User: The target is a type II toxin-antitoxin system RelE/ParE family toxin from Mobiluncus mulieris.

Target sequence: MSWEIIFSDEVAAWYQGLDLKTMNKADAVLSLLAEKGNQLRMPHSKALGSGLYELRFDANRVSHRITYVFEPVAKVITLTAFRKQRQNERQEIERARRVQERYLRAREEGKRDD

Starting antibody Fv, numbered sequentially along each chain: VH: EVQLVESGGGLVQPGGSLRLSCAASGFTLSSYFIHWVRQAPGKGLEWVARIHPKYGVKRYADSVKGRFTISADTSKNTAYLQMNSLRAEDTAVYYCAKSSWSGWGLGFNVWGQGTLVTVSS VL: DIQMTQSPSSLSASVGDRVTITCRASQDLYAVGINLLAWYQQKPGKAPKLLIYWADRLQSGVPSRFSGSGSGTDFTLTISSLQPEDFATYYCQQLADGPWTFGQGTKVEIK

Predicted complex (target, then binder):
Amino acid sequence: MSWEIIFSDEVAAWYQGLDLKTMNKADAVLSLLAEKGNQLRMPHSKALGSGLYELRFDANRVSHRITYVFEPVAKVITLTAFRKQRQNERQEIERARRVQERYLRAREEGKRDD
Amino acid sequence: EVQLVESGGGLVQPGGSLRLSCAASGFTLSSYFIHWVRQAPGKGLEWVARIHPKYGVKRYADSVKGRFTISADTSKNTAYLQMNSLRAEDTAVYYCAKSSWSGWGLGFNVWGQGTLVTVSS
Amino acid sequence: DIQMTQSPSSLSASVGDRVTITCRASQDLYAVGINLLAWYQQKPGKAPKLLIYWADRLQSGVPSRFSGSGSGTDFTLTISSLQPEDFATYYCQQLADGPWTFGQGTKVEIK
């Protein structure tokens, strides 16, 4: 069973800007996430707490991170993409949590129409 | 039932143009990579192009860059291959194929029946 | 570009035989813990059908007599007990680096 991966606007823009070699590696790790879903582990996925996860890969000596959450039924919702640098990781994780909160709020508002 | 149906093939002169269509049913086209793969008569398979329709991400084989354009109309659940400056070596059956977002690593799991393009004087 | 070479180019076998087809890549296909190689079956006049992905994972609906093995640059498709419906041409495809090239094909004929 394959998991559906849904790009946020940010992640889509990041993906469109990748050079070919980086995009090939991103696609490979996204393929792994689509197959494994919530069973994907380090070194490719790290749980950040409160339902937030980060997908991890290296390309051209750059460490890339894509943050995401899971949704029923077998969906991965991507939130942010960033290049890991020694001093930016905490700030990027906090930003991803704010994006997560906005996503969850919007989802709850959409449900009231049901 | 998940299906892809190609159309638009035919006979065209060298230097001419042709537009192929790949109509999807049973799934939402925009959620998946869509590929074009061609097969010259009696020959093997050659990947041509791909698009992710929702995100507009495209790639082309070197043999067709600058001459072919892949596109999609998500409101019609259809992908397209615009072929310009056609050459005899473009003669082939053209297949469209679907993969998941992660799908080239998973292979191409749904194929259409193919449409024949013949480039001849 | 990664070149894919299949062997043999054709073979003949009897129903019930074990058949192996090999595929060699000019570069390593291993990435992120997986081998990015697929196998397809194509019958005359028909589109290819996916058999195996990630070198050894059987696609849904494909008979269990089909299996894939190998890693890195060397891969094998095995049909454990050949059936009359297995007469076809088989292709490998690398999915590690674009363009995503196919092998030249192996035609399997039933005696």

Reply: Every structure and every gain, loss or tie described here is a computational estimate, not a measurement.

User: Light-chain Val32 packs against target Ala28, Val29 and His44, while light-chain Trp100 grazes target Asn24. Does changing Val32 to Pro and Trp100 to Tyr make the binder stickier?

Reply: No, it is predicted to be far less sticky, with no reliable pose. Proline may distort the loop, but the mutations cannot be judged separately.

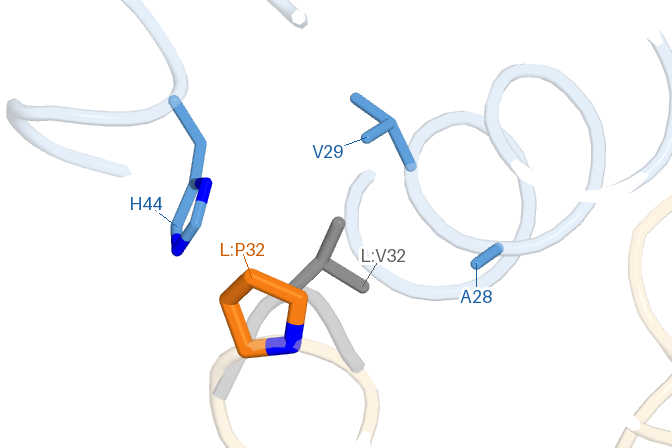
Light-chain Val32 to Pro beside target Ala28, Val29 and His44, with old side chains gray, new ones orange and target residues blue. Here and below, any dashes link polar atoms that lie close in one sampled model; the text goes by what most predictions agree on, which may be fewer bonds.

User: Light-chain Gly98 brushes target Leu20 and Asn24. Does Gly98 to Ala, with light-chain Val32 to Ser, raise, lower or preserve binding?

Reply: It lowers predicted binding sharply, and the pose is uncertain. Polar serine may suit valine's largely hydrophobic contacts poorly, or the loop may need glycine's flexibility.

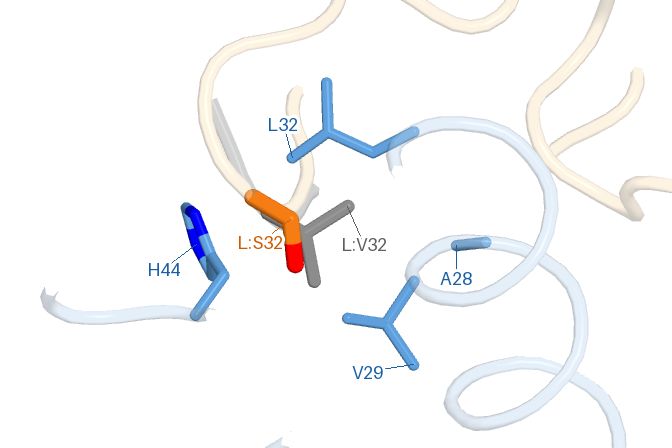
Light-chain Val32 to Ser, overlaid on the parent's pose, near target Ala28, Val29, Leu32 and His44.

User: Heavy-chain Tyr55 packs against target Phe7 and Ala12, hydrogen-bonds to Phe7's backbone and uses its own backbone to bond with Gln16. What is the net effect of Tyr55 to His plus light-chain Val32 to Ile?

Reply: A large predicted loss. No dependable pose emerges, so the cause is unclear, though Val32 has changed in every design so far.

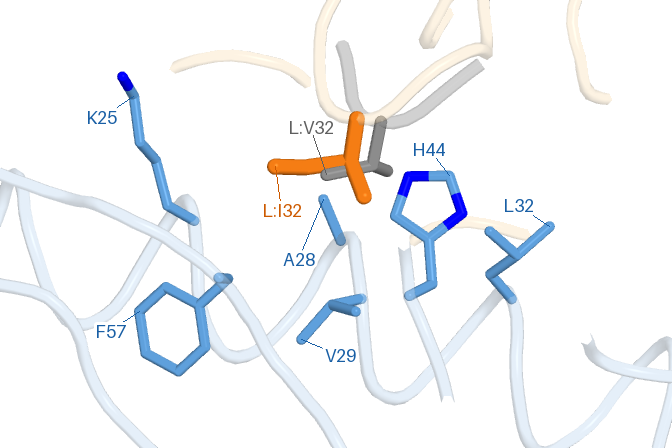
Light-chain Val32 to Ile among target Lys25, Ala28, Val29, Leu32, His44 and Phe57.

User: Heavy-chain Gly103 only skims target Ser31. How does the Gly103 to His design bind compared with the parent?

Reply: Far more weakly in the model, without a trustworthy pose. This loop, CDR-H3, may need a backbone shape or tight fit that favors glycine.

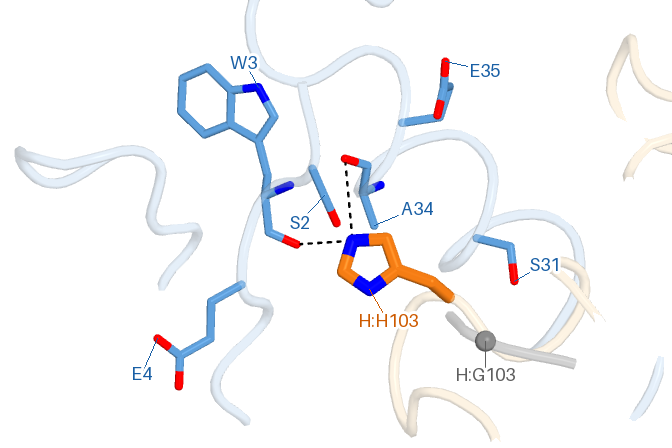
Heavy-chain Gly103 to His near target Ser2, Trp3, Glu4, Ser31, Ala34 and Glu35.

User: Light-chain Tyr53 hydrogen-bonds to target Glu35. With Tyr53 to Phe, does the binder become less sticky?

Reply: No, it is predicted to be about equally sticky, and the parent stays. The ring packs against Glu35 instead, while heavy-chain Trp101 trades target Phe7 for Ser31 and Ala34. The hydroxyl seems dispensable.

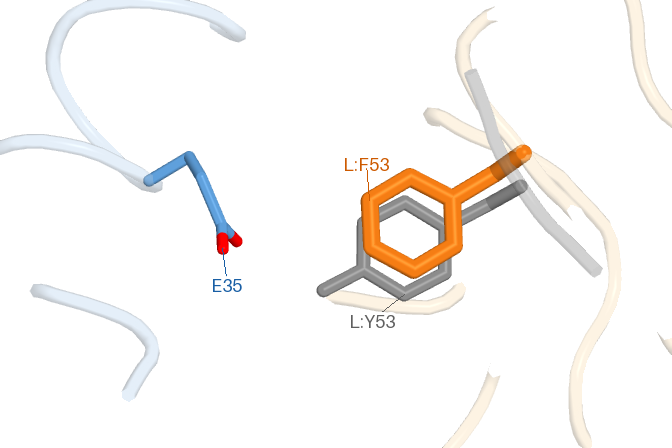
Light-chain Tyr53 to Phe beside target Glu35.

User: Light-chain Arg57 forms a salt bridge with target Glu35 but lies near the target's positively charged Lys36. Does Arg57 to His, with heavy-chain Tyr55 to Val, make the binder stickier?

Reply: Yes, much stickier by prediction, and this becomes the parent. Val55 packs against target Phe7, Ala12, Tyr15 and Gln16, while His57 makes no lasting contact. Heavy-chain Lys54 gains a salt bridge with target Asp9. Repacking or relief of charge repulsion could contribute, but neither mutation is isolated.

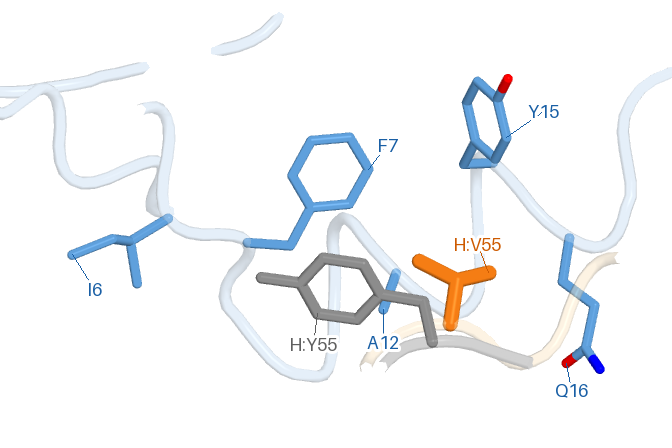
Heavy-chain Tyr55 to Val near target Ile6, Phe7, Ala12, Tyr15 and Gln16.

User: Heavy-chain Gly103 now has no stable target contact. Does Gly103 to Met raise, lower or preserve binding?

Reply: It lowers computed binding greatly. Methionine finds no steady partner, and light-chain Val32 loses target His44. As with histidine, a bulky side chain may disturb the loop.

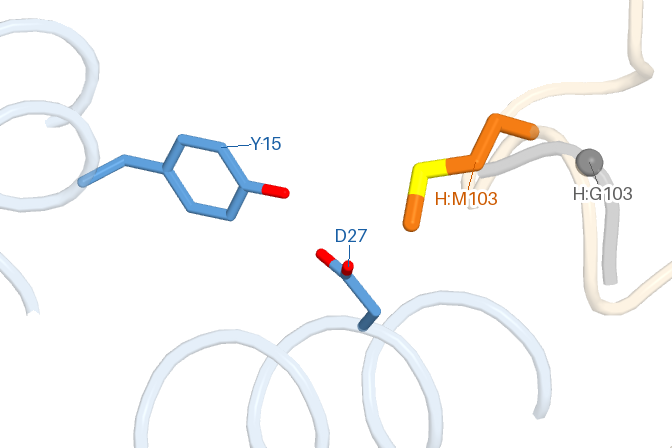
Heavy-chain Gly103 to Met with target Tyr15 and Asp27.

User: Light-chain Tyr53 packs against and hydrogen-bonds to target Glu35, and light-chain Asp97 hydrogen-bonds to target Asn24. What is the net effect of Tyr53 to His and Asp97 to Glu?

Reply: A predicted loss. His53 keeps the bond but not the packing, and Glu97 merely rests against Asn24, perhaps too long for aspartate's bonding geometry. Either could be responsible.

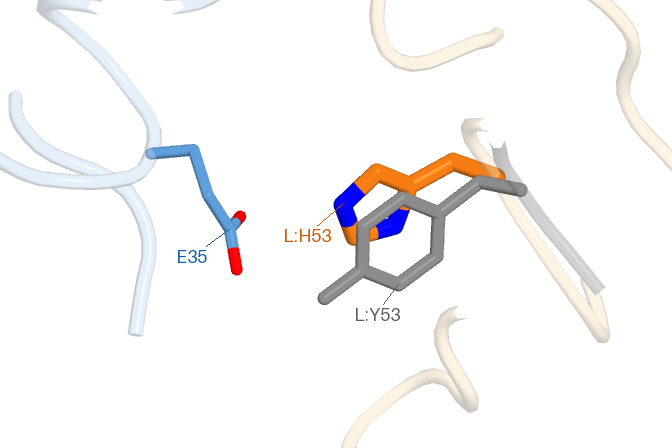
Light-chain Tyr53 to His beside target Glu35.

User: Heavy-chain Val55 sits against target Phe7, Ala12, Tyr15 and Gln16, and heavy-chain Leu106 grazes target Ser2, Ala34 and Glu35. How does a design with heavy-chain Val55 to Tyr, Gly103 to Met and Leu106 to Met compare?

Reply: It is predicted to bind far more weakly, with no settled pose. Met103 is damaging alone, so this says little about the other mutations.

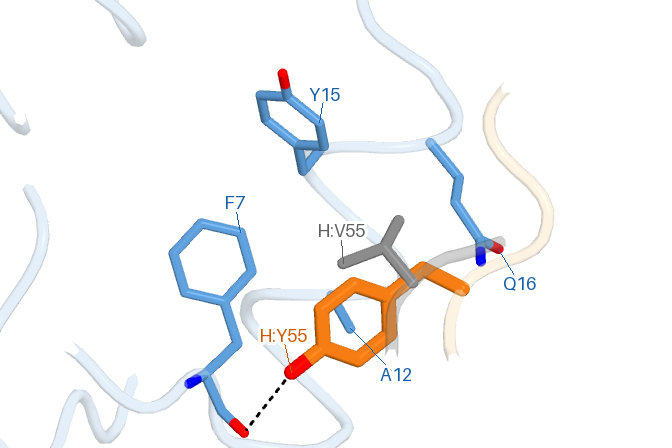
Heavy-chain Val55 to Tyr near target Phe7, Ala12, Tyr15 and Gln16.

User: Heavy-chain Trp104 packs against target Asn24, Asp27 and Ala28 and hydrogen-bonds to Asp27. Heavy-chain Gly105 skims target Ser31, and light-chain His57 has no steady partner. With Trp104 to Pro, Gly105 to Ser and His57 to Arg, is the binder less sticky?

Reply: No, it is predicted to be stickier and becomes the parent. Pro104 makes no lasting contact, Ser105 skims Ser31, and Arg57 regains target Glu35. Heavy-chain Trp101 and Leu106 take over at Asp27, and heavy-chain Gly103's backbone bonds to target Ser2, although the Asp9 salt bridge disappears. Proline may help reshape CDR-H3, but credit belongs to the combination.

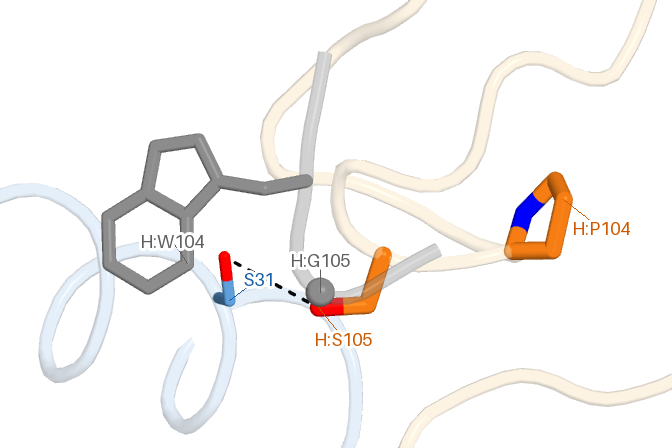
Heavy-chain Trp104 to Pro and Gly105 to Ser near target Ser31, with the old binder overlaid on the new pose.

User: Light-chain Trp54 packs against target Ser31, Leu32 and Glu35, and light-chain Trp100 brushes target Asn24. Does changing Trp54 to Asn and Trp100 to Lys make the binder stickier?

Reply: No, far less sticky in the model. Asn54 hydrogen-bonds to Glu35, Lys100 has no stable contact, and CDR-H3 loses its new contacts with target Asp27 and Ser2. Losing Trp54's broad packing surface is one plausible cause.

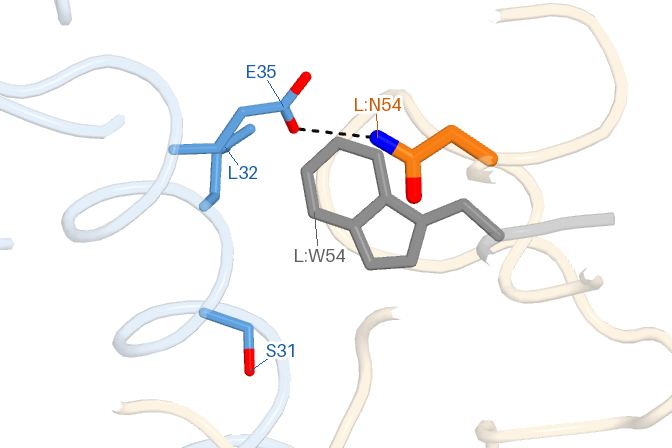
Light-chain Trp54 to Asn beside target Ser31, Leu32 and Glu35.

User: Heavy-chain Ser105 skims target Ser31. Light-chain Val32 touches target Lys25, Ala28, Val29 and His44, and light-chain Leu36 grazes Ala28. Do Ser105 to Thr, Val32 to Ile and Leu36 to Tyr together raise, lower or preserve binding?

Reply: They lower predicted binding sharply, leaving the pose unresolved. Each adds bulk, so crowding is possible.

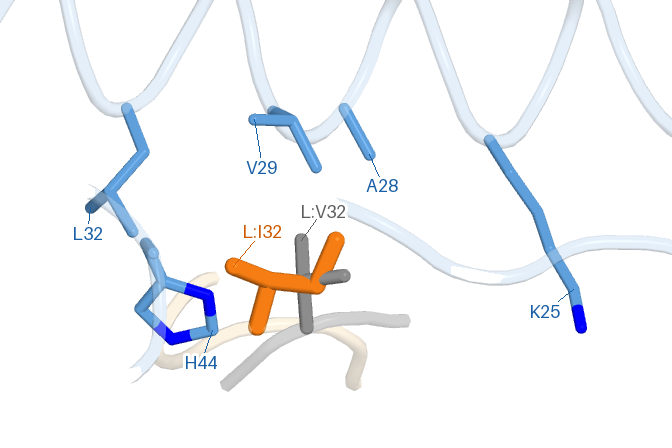
Light-chain Val32 to Ile among target Lys25, Ala28, Val29, Leu32 and His44.

User: In the light chain, Ile34 packs against target Leu32, Tyr53 brushes target Glu35, and Gly98 brushes target Asn24. What is the net effect of Ile34 to Leu, Tyr53 to Arg and Gly98 to Ser?

Reply: A computed loss. Arg53 forms a salt bridge with Glu35, but Leu34 only grazes target Ala28, and Ser98 skims target Leu20 and Asn24. Heavy-chain Trp101 loses its packing against target Tyr15 and its bond to Asp27. These losses may outweigh the new charge pair.

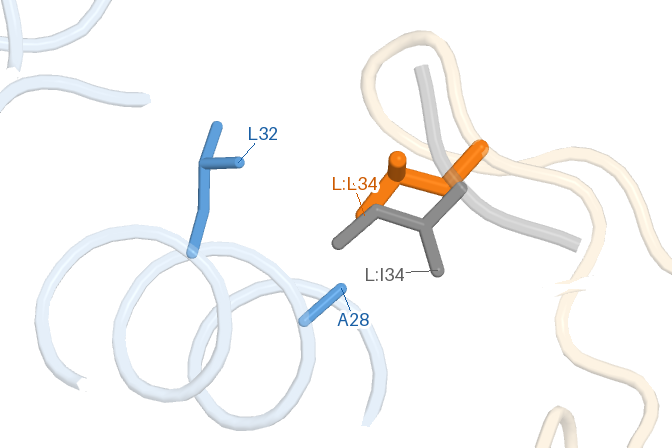
Light-chain Ile34 to Leu near target Ala28 and Leu32.

User: Light-chain Ala96 hydrogen-bonds through its backbone to target Asn24. How does Ala96 to Val compare with the parent?

Reply: Predicted binding is about the same, so the parent stays. Val96 only brushes Asn24, while light-chain Asp97 gains packing there, perhaps compensating.

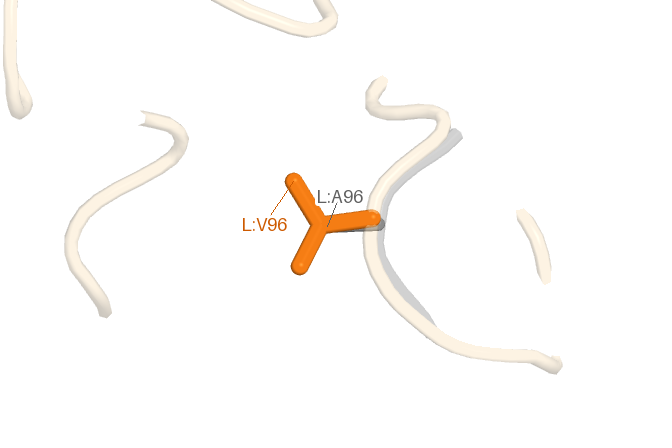
Light-chain Ala96 to Val, with no target residue close enough to draw.

User: Heavy-chain Val55 packs against target Phe7, Ala12 and Tyr15, and its backbone bonds to Gln16. With Val55 to Tyr alone, is the binder less sticky?

Reply: No, it is predicted to be stickier and becomes the parent. Tyrosine restores the hydrogen bond to Phe7's backbone, which valine's side chain cannot make, and heavy-chain Val57 gains packing against target Met23. That bond probably helps here, although valine belongs to an earlier gain made with a different CDR-H3.

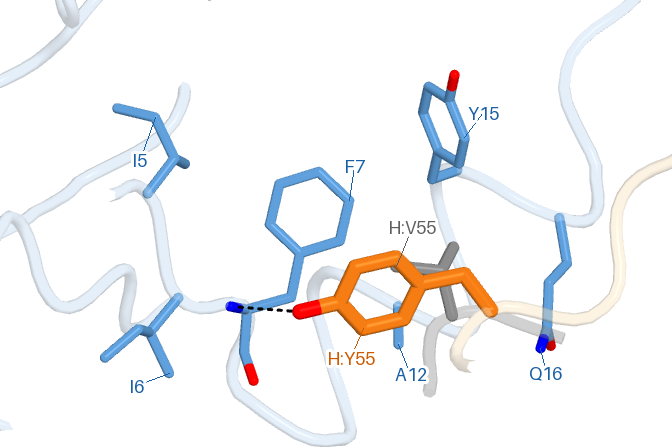
Heavy-chain Val55 to Tyr near target Ile5, Ile6, Phe7, Ala12, Tyr15 and Gln16.

User: Which design is best overall?

Reply: This latest one, with a confidently modelled interface and far better predicted binding than the start. After the reversions, only heavy-chain Trp104 to Pro and Gly105 to Ser remain.

Its sequence is: VH: EVQLVESGGGLVQPGGSLRLSCAASGFTLSSYFIHWVRQAPGKGLEWVARIHPKYGVKRYADSVKGRFTISADTSKNTAYLQMNSLRAEDTAVYYCAKSSWSGPSLGFNVWGQGTLVTVSS VL: DIQMTQSPSSLSASVGDRVTITCRASQDLYAVGINLLAWYQQKPGKAPKLLIYWADRLQSGVPSRFSGSGSGTDFTLTISSLQPEDFATYYCQQLADGPWTFGQGTKVEIK

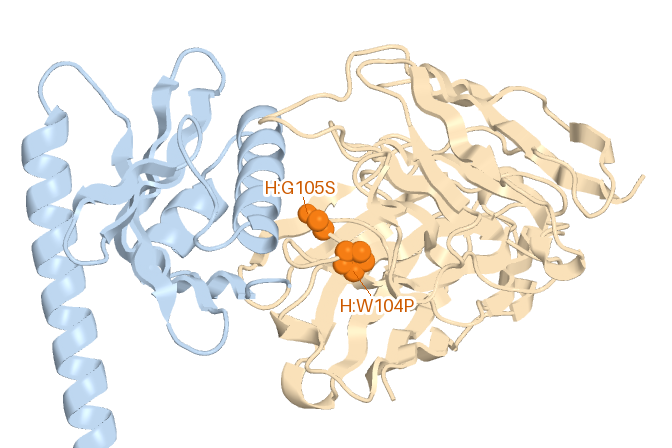
The final complex, with the target pale blue, the binder pale orange and side chains that differ from the start as orange spheres.

User: What does this target want from a binder?

Reply: The predictions favor aromatic and hydrophobic packing supported by polar contacts. In the heavy chain, Trp101 covers target Ile5, Phe7, Tyr15 and Leu30 and hydrogen-bonds to Asp27, which also pairs with Arg50. Tyr55 reaches target Phe7's backbone, and Val57 covers target Tyr15, Gln16 and Met23. CDR-H3 does best with Gly103, Pro104 and Ser105, bonding to target Ser2 through the glycine's backbone and to Ser31 through the serine.

In the light chain, they favor compact Val32 against target Ala28, Val29 and His44, broad Trp54 over target Leu32, positive Arg57 at target Glu35, and short, acidic Asp97 at target Asn24. Light-chain positions 53 and 96 tolerate Phe and Val, respectively.

The clearest thing to avoid is bulk at heavy-chain position 103. Replacing light-chain Val32 or Trp54 also looks risky, though that evidence comes only from combined mutations.